# Working through a minibinder against an IDEAL domain-containing protein

The target is an IDEAL domain-containing protein from Bacillaceae.

Target sequence: MALQVGDWVYCVNVHQHTFGWLGFIEWIRPPECSVIFVRTRSNQPTRQERRMLLRYLEPAGIEGDWTSSELDVLINLALDTRDEEWFRDLIRRKGSDWVGNAL

Starting binder: QSLFRHLQRAVKRAKGLSDEEFSIFLQDLKKLYLVLENPARKEVVRVALEAAKKQYPEYRKKVEKVIKEIEEAEQ

Folding the sequences together gives this model.
């Protein structure tokens, strides 16, 4: 599975200071990328940008469904910035919940 | 697409906003931070606020105020 910008990852290289840290990918230039780490291996807050090889990373799998309250705020952000593509995607996600129940 | 990609794009698109629209955008970022259940996702919003501060130095104090409000509200 190919990693992409914005993916949540763990650093799994035991020789790195960042072993076990959680971050998300800021940019990719294969075979390297930049990760913004946000949690240490002891789950302490951090913010540290590191360049490393993509093979040092594994998906963390923390992407999930948005709550209704989260979706409402995301919709407002898309409207605030006139991001039509994002707005339409968010409306589709919100309407999917309502349409599924009504139909 | 990921939350980071969407917020990264939102911060870039904020260049065209008026002062009032920018203030609304910042308040919506604050609301997002507060309603997000996942602490890791909250950090994406904090990173977006830091990026906005760097990209829009003319709004630095407004952005710093929102960051401080987030910290106080989480206490």
């Amino acid at each position: 599975m190919a990693l992409q910008v914005g993916d949540w990852v763990y650093c799994v290289n035991v020789h790195q200071h960042t072993f076990g840290w959680l971050g998300f990918i800021e940019w990719i230039r294969p075979p390297e990328c930049s990760v913004i780490f946000v949690r240490t291996r002891s789950n302490q807050p951090t913010r540290q940008e590191r360049r490393m090889l993509l093979r040092y990373l594994e998906p963390a799998g923390i992407e999930g469904d948005w709550t209704s309250s989260e979706l409402d705020v995301l919709i407002n952000l898309a409207l605030d910035t006139r991001d039509e593509e994002w707005f339409r995607d968010l409306i589709r996600r919100k309407g999917s919940d309502w349409v599924g129940n009504a139909l | 697409q990921s939350l980071f990609r969407h917020l990264q794009r939102a911060v870039k698109r904020a260049k065209g906003l008026s002062d009032e629209e920018f203030s609304i955008f910042l308040q919506d970022l604050k609301k997002l931070y507060l309603v997000l259940e996942n602490p890791a996702r909250k950090e994406v919003v904090r990173v977006a606020l830091e990026a906005a501060k760097k990209q829009y130095p003319e709004y630095r104090k407004k952005v710093e105020k929102v960051i401080k409000e987030i910290e106080e509200a989480e206490q």

All structures and binding effects here come from computation rather than measurement.

## Round 1

Against the starting baseline, changing binder His6 to Arg and Ile24 to Thr is predicted to leave binding about the same. In helix 1, Arg6 keeps the histidine's contact with target Trp86 and adds a salt bridge to target Glu85, without an evident net benefit. Position 24 only grazes target Asp80 with either side chain.

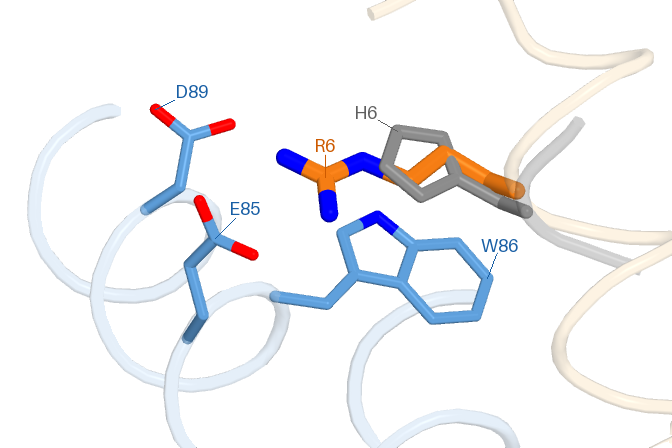
His6 to Arg, with the old side chain gray, the new one orange, and target Glu85, Trp86 and Asp89 blue. Throughout, dashed lines are the polar contacts of just the one model drawn; the text goes by what most predictions agree on, which may be fewer bonds.

## Round 2

If you change Asp28 to Gln and Val35 to Leu, binding is expected to go down. In helix 2, Gln28 stays against target Leu77 and removes a negative charge beside target Asp80, which sounds helpful. But Leu35 loses the valine's contact with target Val73, and binder Leu32 comes off target Leu77. Disturbed packing may outweigh the charge relief, though either change could be responsible.

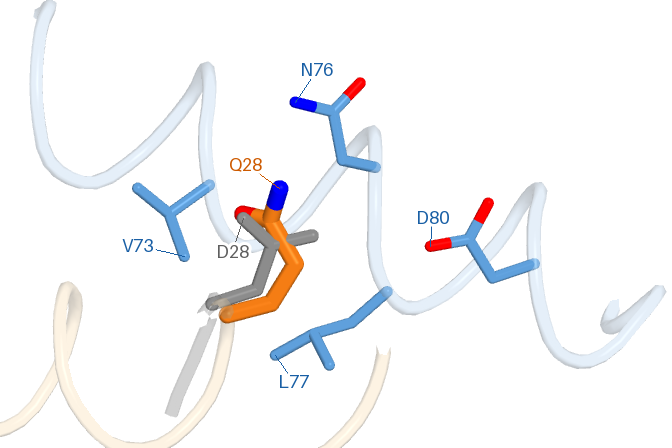
Asp28 to Gln, with target Val73, Asn76, Leu77 and Asp80.

## Round 3

With Phe4 to Tyr and Leu32 to Arg, predicted affinity is sharply down. No reliable bound arrangement emerges, so only the old contacts offer clues. Phe4 lies against target Val5, Gly6, Phe24 and Glu26, while Leu32 sits among target Val73, Leu74 and Leu77. Burying a charge in that greasy patch is a plausible cause, although the pair doesn't isolate it.

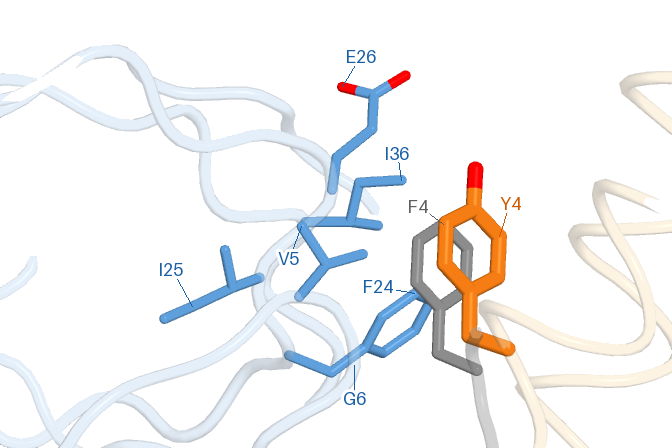
Phe4 to Tyr, with target Val5, Gly6, Phe24 and Glu26.

## Round 4

Compared with the baseline, Glu37 to Lys plus Val44 to Ala is predicted to make little difference. Loop residue 37 loses its backbone hydrogen bond to target Glu70, and shortening residue 44 in helix 3 gives up packing against target Trp8 and Phe24. Those contacts appear dispensable in this background.

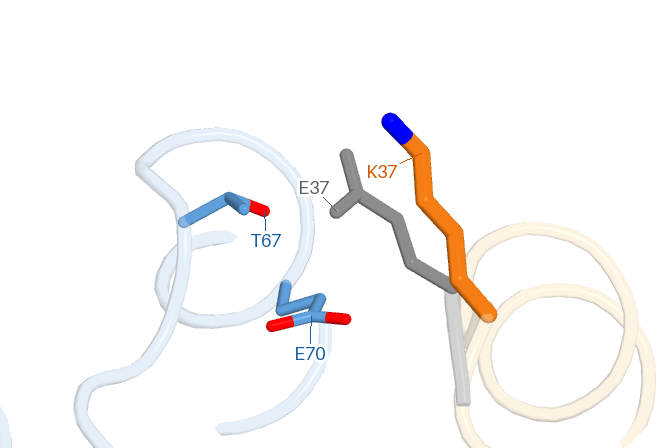
Glu37 to Lys, with target Thr67 and Glu70.

## Round 5

Change Phe4 to Ile alone, and computed binding stays flat. Isoleucine still covers target Val5, Gly6 and Phe24, losing only Glu26. That suggests a branched hydrophobic side chain can stand in for the ring here.

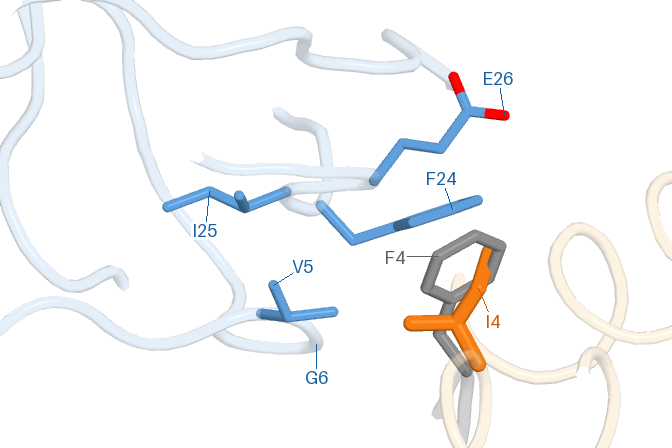
Phe4 to Ile, with target Val5, Gly6, Phe24 and Glu26.

## Round 6

For Lys31 to Phe, predicted affinity is up. This helix 2 position rests against target Val73 before and after, so no new partner explains the gain. A reasonable inference is that a rigid, nonpolar ring covers the valine better than a flexible, charged lysine does. Phe31 joins the baseline.

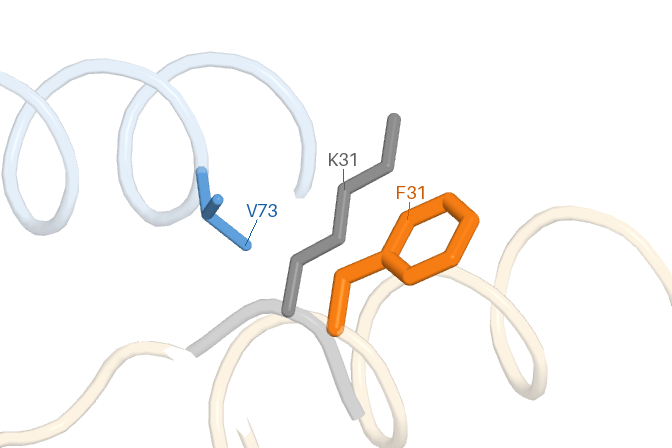
Lys31 to Phe, with target Val73.

## Round 7

Against the new baseline, His6 to Arg with Ala40 to Asp is predicted to make a better binder. Arg6 keeps target Trp86 and adds salt bridges to target Glu85 and Asp89. In helix 3, Ala40 touches only target Trp8, whereas Asp40 hydrogen-bonds to target Tyr10, lies against target Leu22 and pairs with target Arg39.

Both new charges thus meet opposite ones. The flat result with Arg6 in round 1 hints that Asp40 matters, but the background and partner change differ, so the credit stays shared. Both are carried forward.

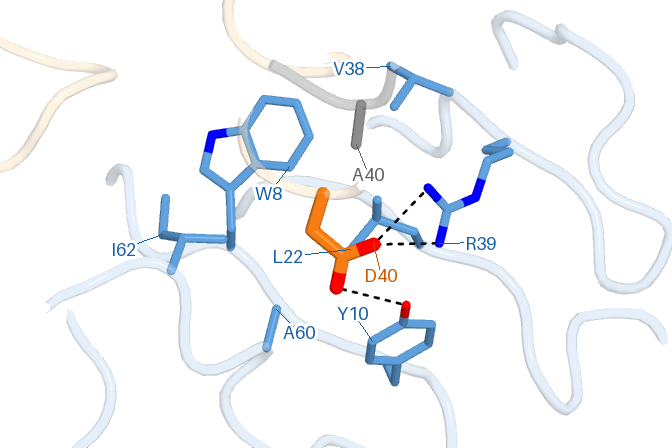
Ala40 to Asp, with target Trp8, Tyr10, Leu22 and Arg39.

## Round 8

If you change Arg41 to Tyr, binding is expected to hold level. From helix 3, Arg41 hydrogen-bonds to the target backbone at Ile62, Gly64 and Asp65 and leans on target Trp66. Tyrosine keeps the Gly64 bond and the Trp66 contact and adds target Trp8, so aromatic packing may offset the lost bonds. The baseline keeps arginine.

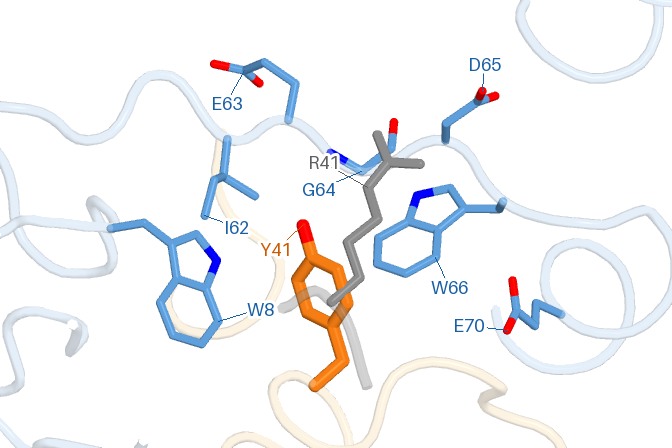
Arg41 to Tyr, with target Trp8, Ile62, Gly64, Asp65 and Trp66.

## Round 9

With Phe4 to Met and Arg13 to Val, modelled affinity is far lower. Met4 trades target Trp8 for Glu26. In helix 1, Arg13 hydrogen-bonds to the target backbone at Thr81 and Arg82, while valine merely touches Thr81. Losing that long hydrogen-bond donor could loosen this end of the interface, but its effect can't be separated from the methionine's.

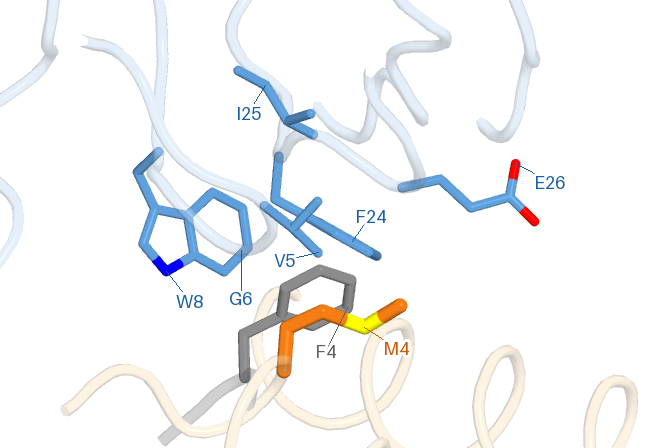
Phe4 to Met, with target Gly6, Trp8, Phe24 and Glu26.

## Round 10

Relative to the baseline, Asp28 to Asn is predicted to leave binding essentially unchanged. Asparagine keeps the packing against target Leu77 and replaces a like-charge encounter with target Asp80 by a hydrogen bond. The chemistry looks tidier, but the original repulsion apparently costs little.

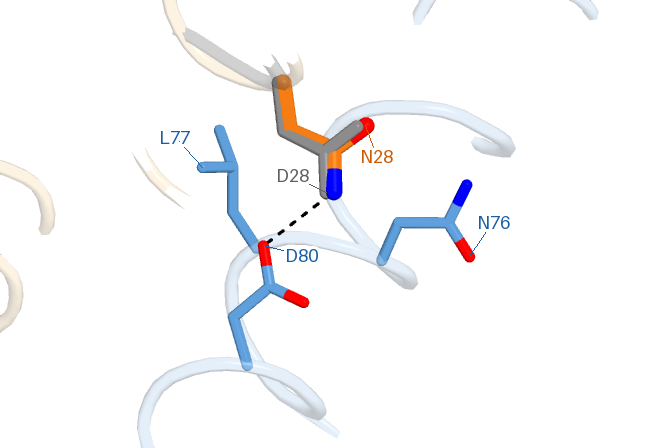
Asp28 to Asn, with target Asn76, Leu77 and Asp80.

## Round 11

Apply Phe4 to Leu and Arg46 to Val, and computed binding falls steeply. Leu4 retains target Gly6 and Phe24 but exchanges Trp8 for Glu26. In helix 3, Val46 touches target Arg47 and gives up the arginine's hydrogen bond to the backbone of target Val38. Binder Asp40 also leaves target Tyr10 and Leu22. Helix 3 may be less well anchored, though neither change is tested alone.

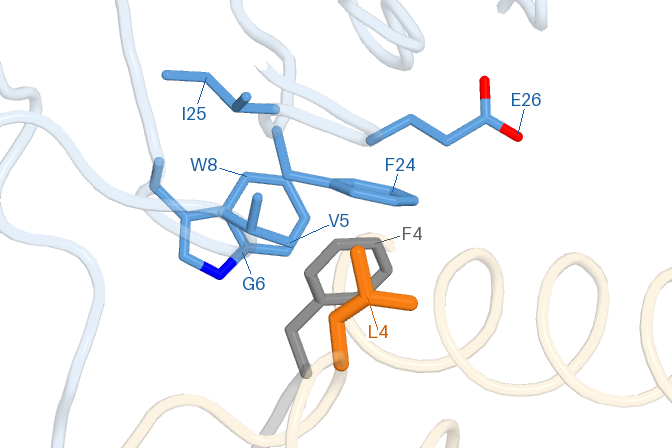
Phe4 to Leu, with target Gly6, Trp8, Phe24 and Glu26.

## Round 12

For Asp28 to Asn with Arg41 to Leu, predicted affinity is flat. Asn28 again hydrogen-bonds to target Asp80. Leu41 cannot make the arginine's bonds to the target backbone, but it settles against target Trp8, Glu63 and Trp66, and the backbone of binder Leu3 gains a hydrogen bond to target Glu63. These gains and losses may roughly cancel.

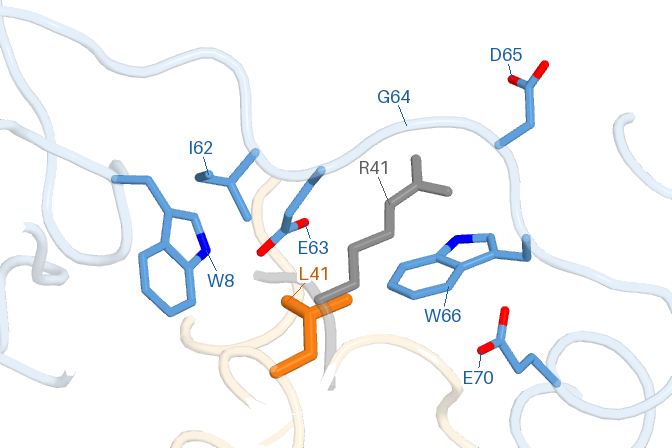
Arg41 to Leu, with target Trp8, Glu63 and Trp66.

## Round 13

Against the baseline, Phe4 to Tyr with Arg41 to Leu is predicted to give a comparable binder. Tyr4 leaves target Trp8, covers target Val5, Gly6 and Phe24, and hydrogen-bonds to the backbone of target Glu26. Leu41 again trades hydrogen bonds for packing. Since tyrosine is tolerated here, Leu32 to Arg becomes the likelier cause of the drop in round 3.

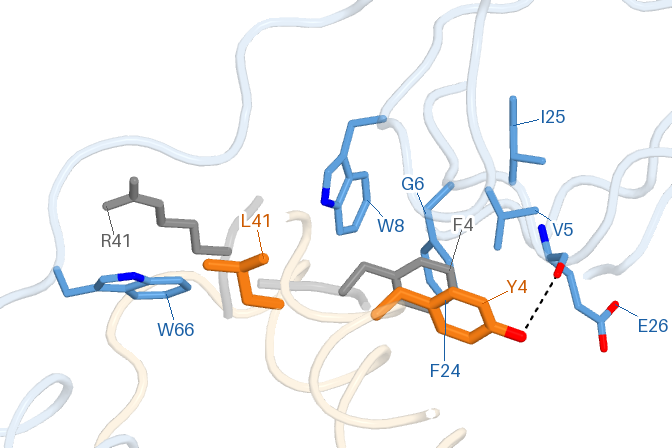
Arg41 to Leu and Phe4 to Tyr, with target Trp8, Phe24, Glu26 and Trp66.

## Round 14

If you change Asp28 to Pro, binding is expected to drop a long way. Proline still touches target Leu77, so the local contact doesn't explain it. However, proline lacks the backbone NH that a helix needs, and it probably distorts helix 2. The effects reach helix 1, where binder Arg6 loses its salt bridge to target Asp89 and binder Arg9 its bridge to target Glu85.

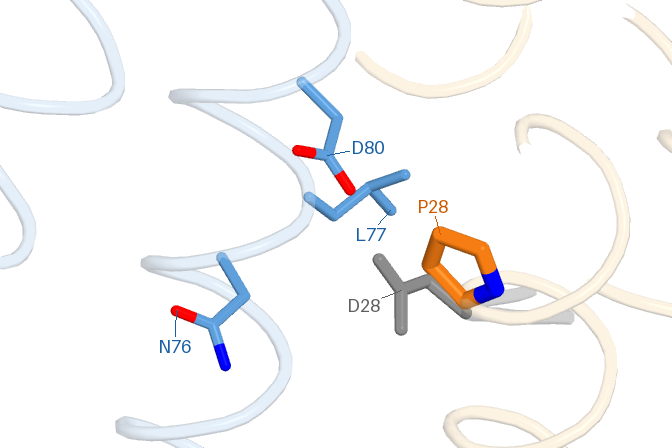
Asp28 to Pro, with target Asn76, Leu77 and Asp80.

## Round 15

With Arg41 to Leu on its own, modelled affinity is level. Packing against target Trp8, Glu63 and Trp66 again seems to make up for the arginine's hydrogen bonds. Binder Asp40 loses its bond to target Tyr10, as it does in rounds 8, 12 and 13, so that bond doesn't look essential either.

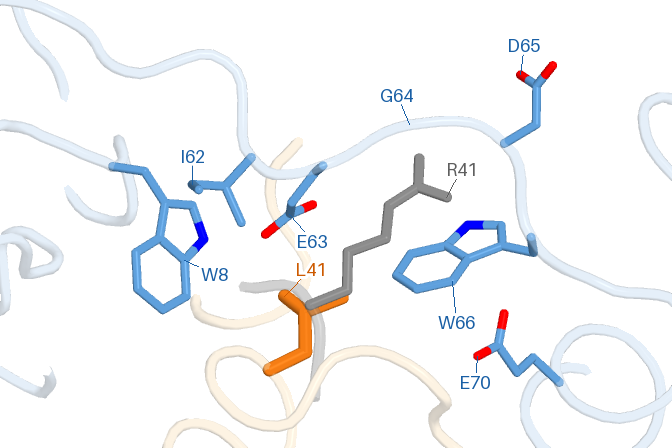
Arg41 to Leu, with target Trp8, Ile62, Glu63 and Trp66.

## Round 16

Compared with the baseline, Arg41 to Lys plus Val44 to Ala is predicted to make a much poorer binder. Lys41 keeps only target Trp66, with neither the arginine's backbone bonds nor the contact with target Trp8 that leucine and tyrosine supply. Residue 44 shifts from target Trp8 to Phe24, and binder Phe4 also leaves that tryptophan. Ala44 is tolerated in round 4, so the cause may be the lysine or the combined loss of packing.

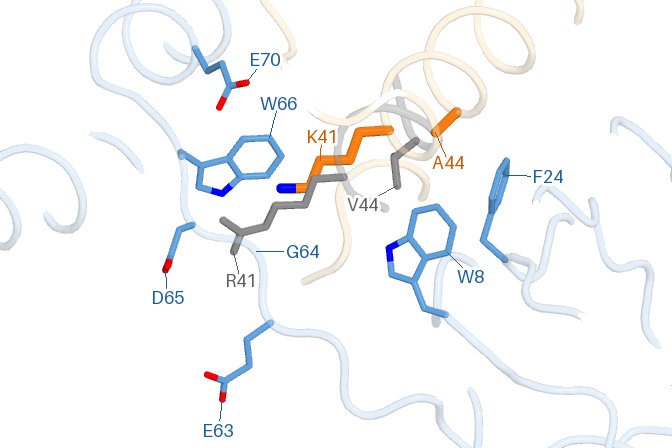
Arg41 to Lys and Val44 to Ala, with target Trp8, Phe24 and Trp66.

## Round 17

Change Leu36 to Val and Arg41 to Lys, and computed binding goes down. From its loop, Leu36 rests on target Trp66 and Glu70, which the shorter valine hardly reaches. Lys41 keeps target Trp66 but bonds to the target backbone only at Glu63. Both lysine variants fare poorly, which casts suspicion on lysine without isolating it.

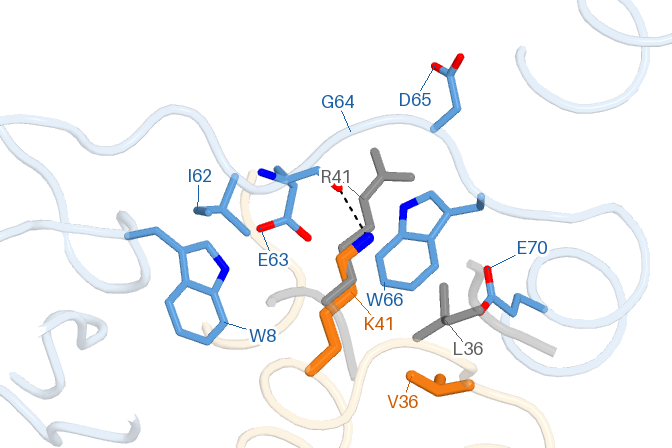
Arg41 to Lys and Leu36 to Val, with target Glu63, Trp66 and Glu70.

## Round 18

For Ile24 to Gly, predicted affinity is about the same. This helix 2 position only skims target Asp80 before and after, so removing the side chain presumably takes little from the interface. That agrees with threonine being tolerated in round 1.

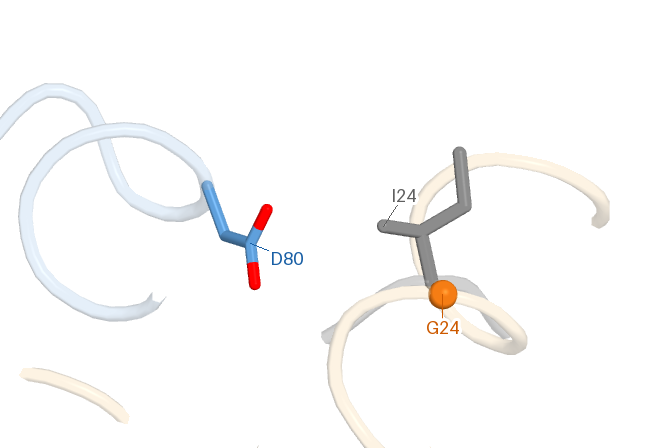
Ile24 to Gly, with target Asp80.

## Round 19

Against the baseline, Leu17 to Phe with Asp28 to Glu is predicted to leave binding much as it is. Loop residue 17 goes from scarcely meeting the target to resting on its Thr81. Glu28 adds packing against target Asn76 and Asp80, but the like charges remain close. Meanwhile binder Phe25 loses target Asp80 and binder Phe31 loses target Val73, possibly cancelling the gains.

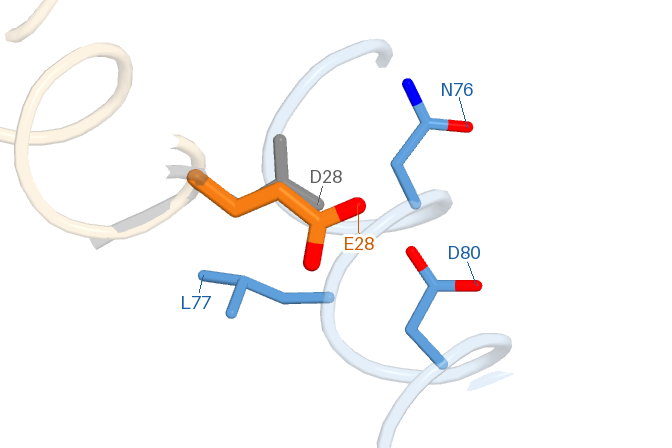
Asp28 to Glu, with target Asn76, Leu77 and Asp80.

## What this target wants

The best design is the baseline from round 7, carrying His6 to Arg, Lys31 to Phe and Ala40 to Asp. It is predicted to bind far better than the start, with a confidently modelled interface.

Final binder: QSLFRRLQRAVKRAKGLSDEEFSIFLQDLKFLYLVLENPDRKEVVRVALEAAKKQYPEYRKKVEKVIKEIEEAEQ

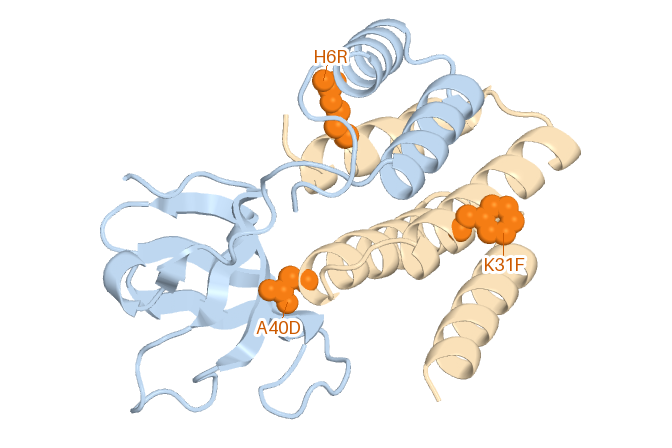
The whole final complex, with the target pale blue, the binder pale orange, and side chains that differ from the start as orange spheres.

The predictions favor a nonpolar face on binder helix 2, with Phe25, Leu29, Phe31 and Leu32 covering target Val73, Leu74 and Leu77. Binder Leu3 and Leu36 meet target Trp66, while binder Val44 and Val47 cover target Trp8. Binder position 4 accepts Phe, Ile or Tyr against target Phe24; Met and Leu appear only in pairs that fare badly.

Around that packing, the predictions favor complementary charges: binder Arg6 and Arg9 facing target Asp83, Glu85 and Asp89, and binder Asp40 facing target Arg39. They also support keeping binder Arg13 and Arg46, which reach the target backbone. Binder position 41 can use either arginine's hydrogen bonds or the packing of Leu or Tyr. Position 24 is permissive, and position 28 accepts Asp, Asn or Glu.

The predictions argue against proline at binder position 28 and, with less certainty because the changes come in pairs, against a charge at 32, lysine at 41, valine at 13, 36 or 46, and Gln28 combined with Leu35.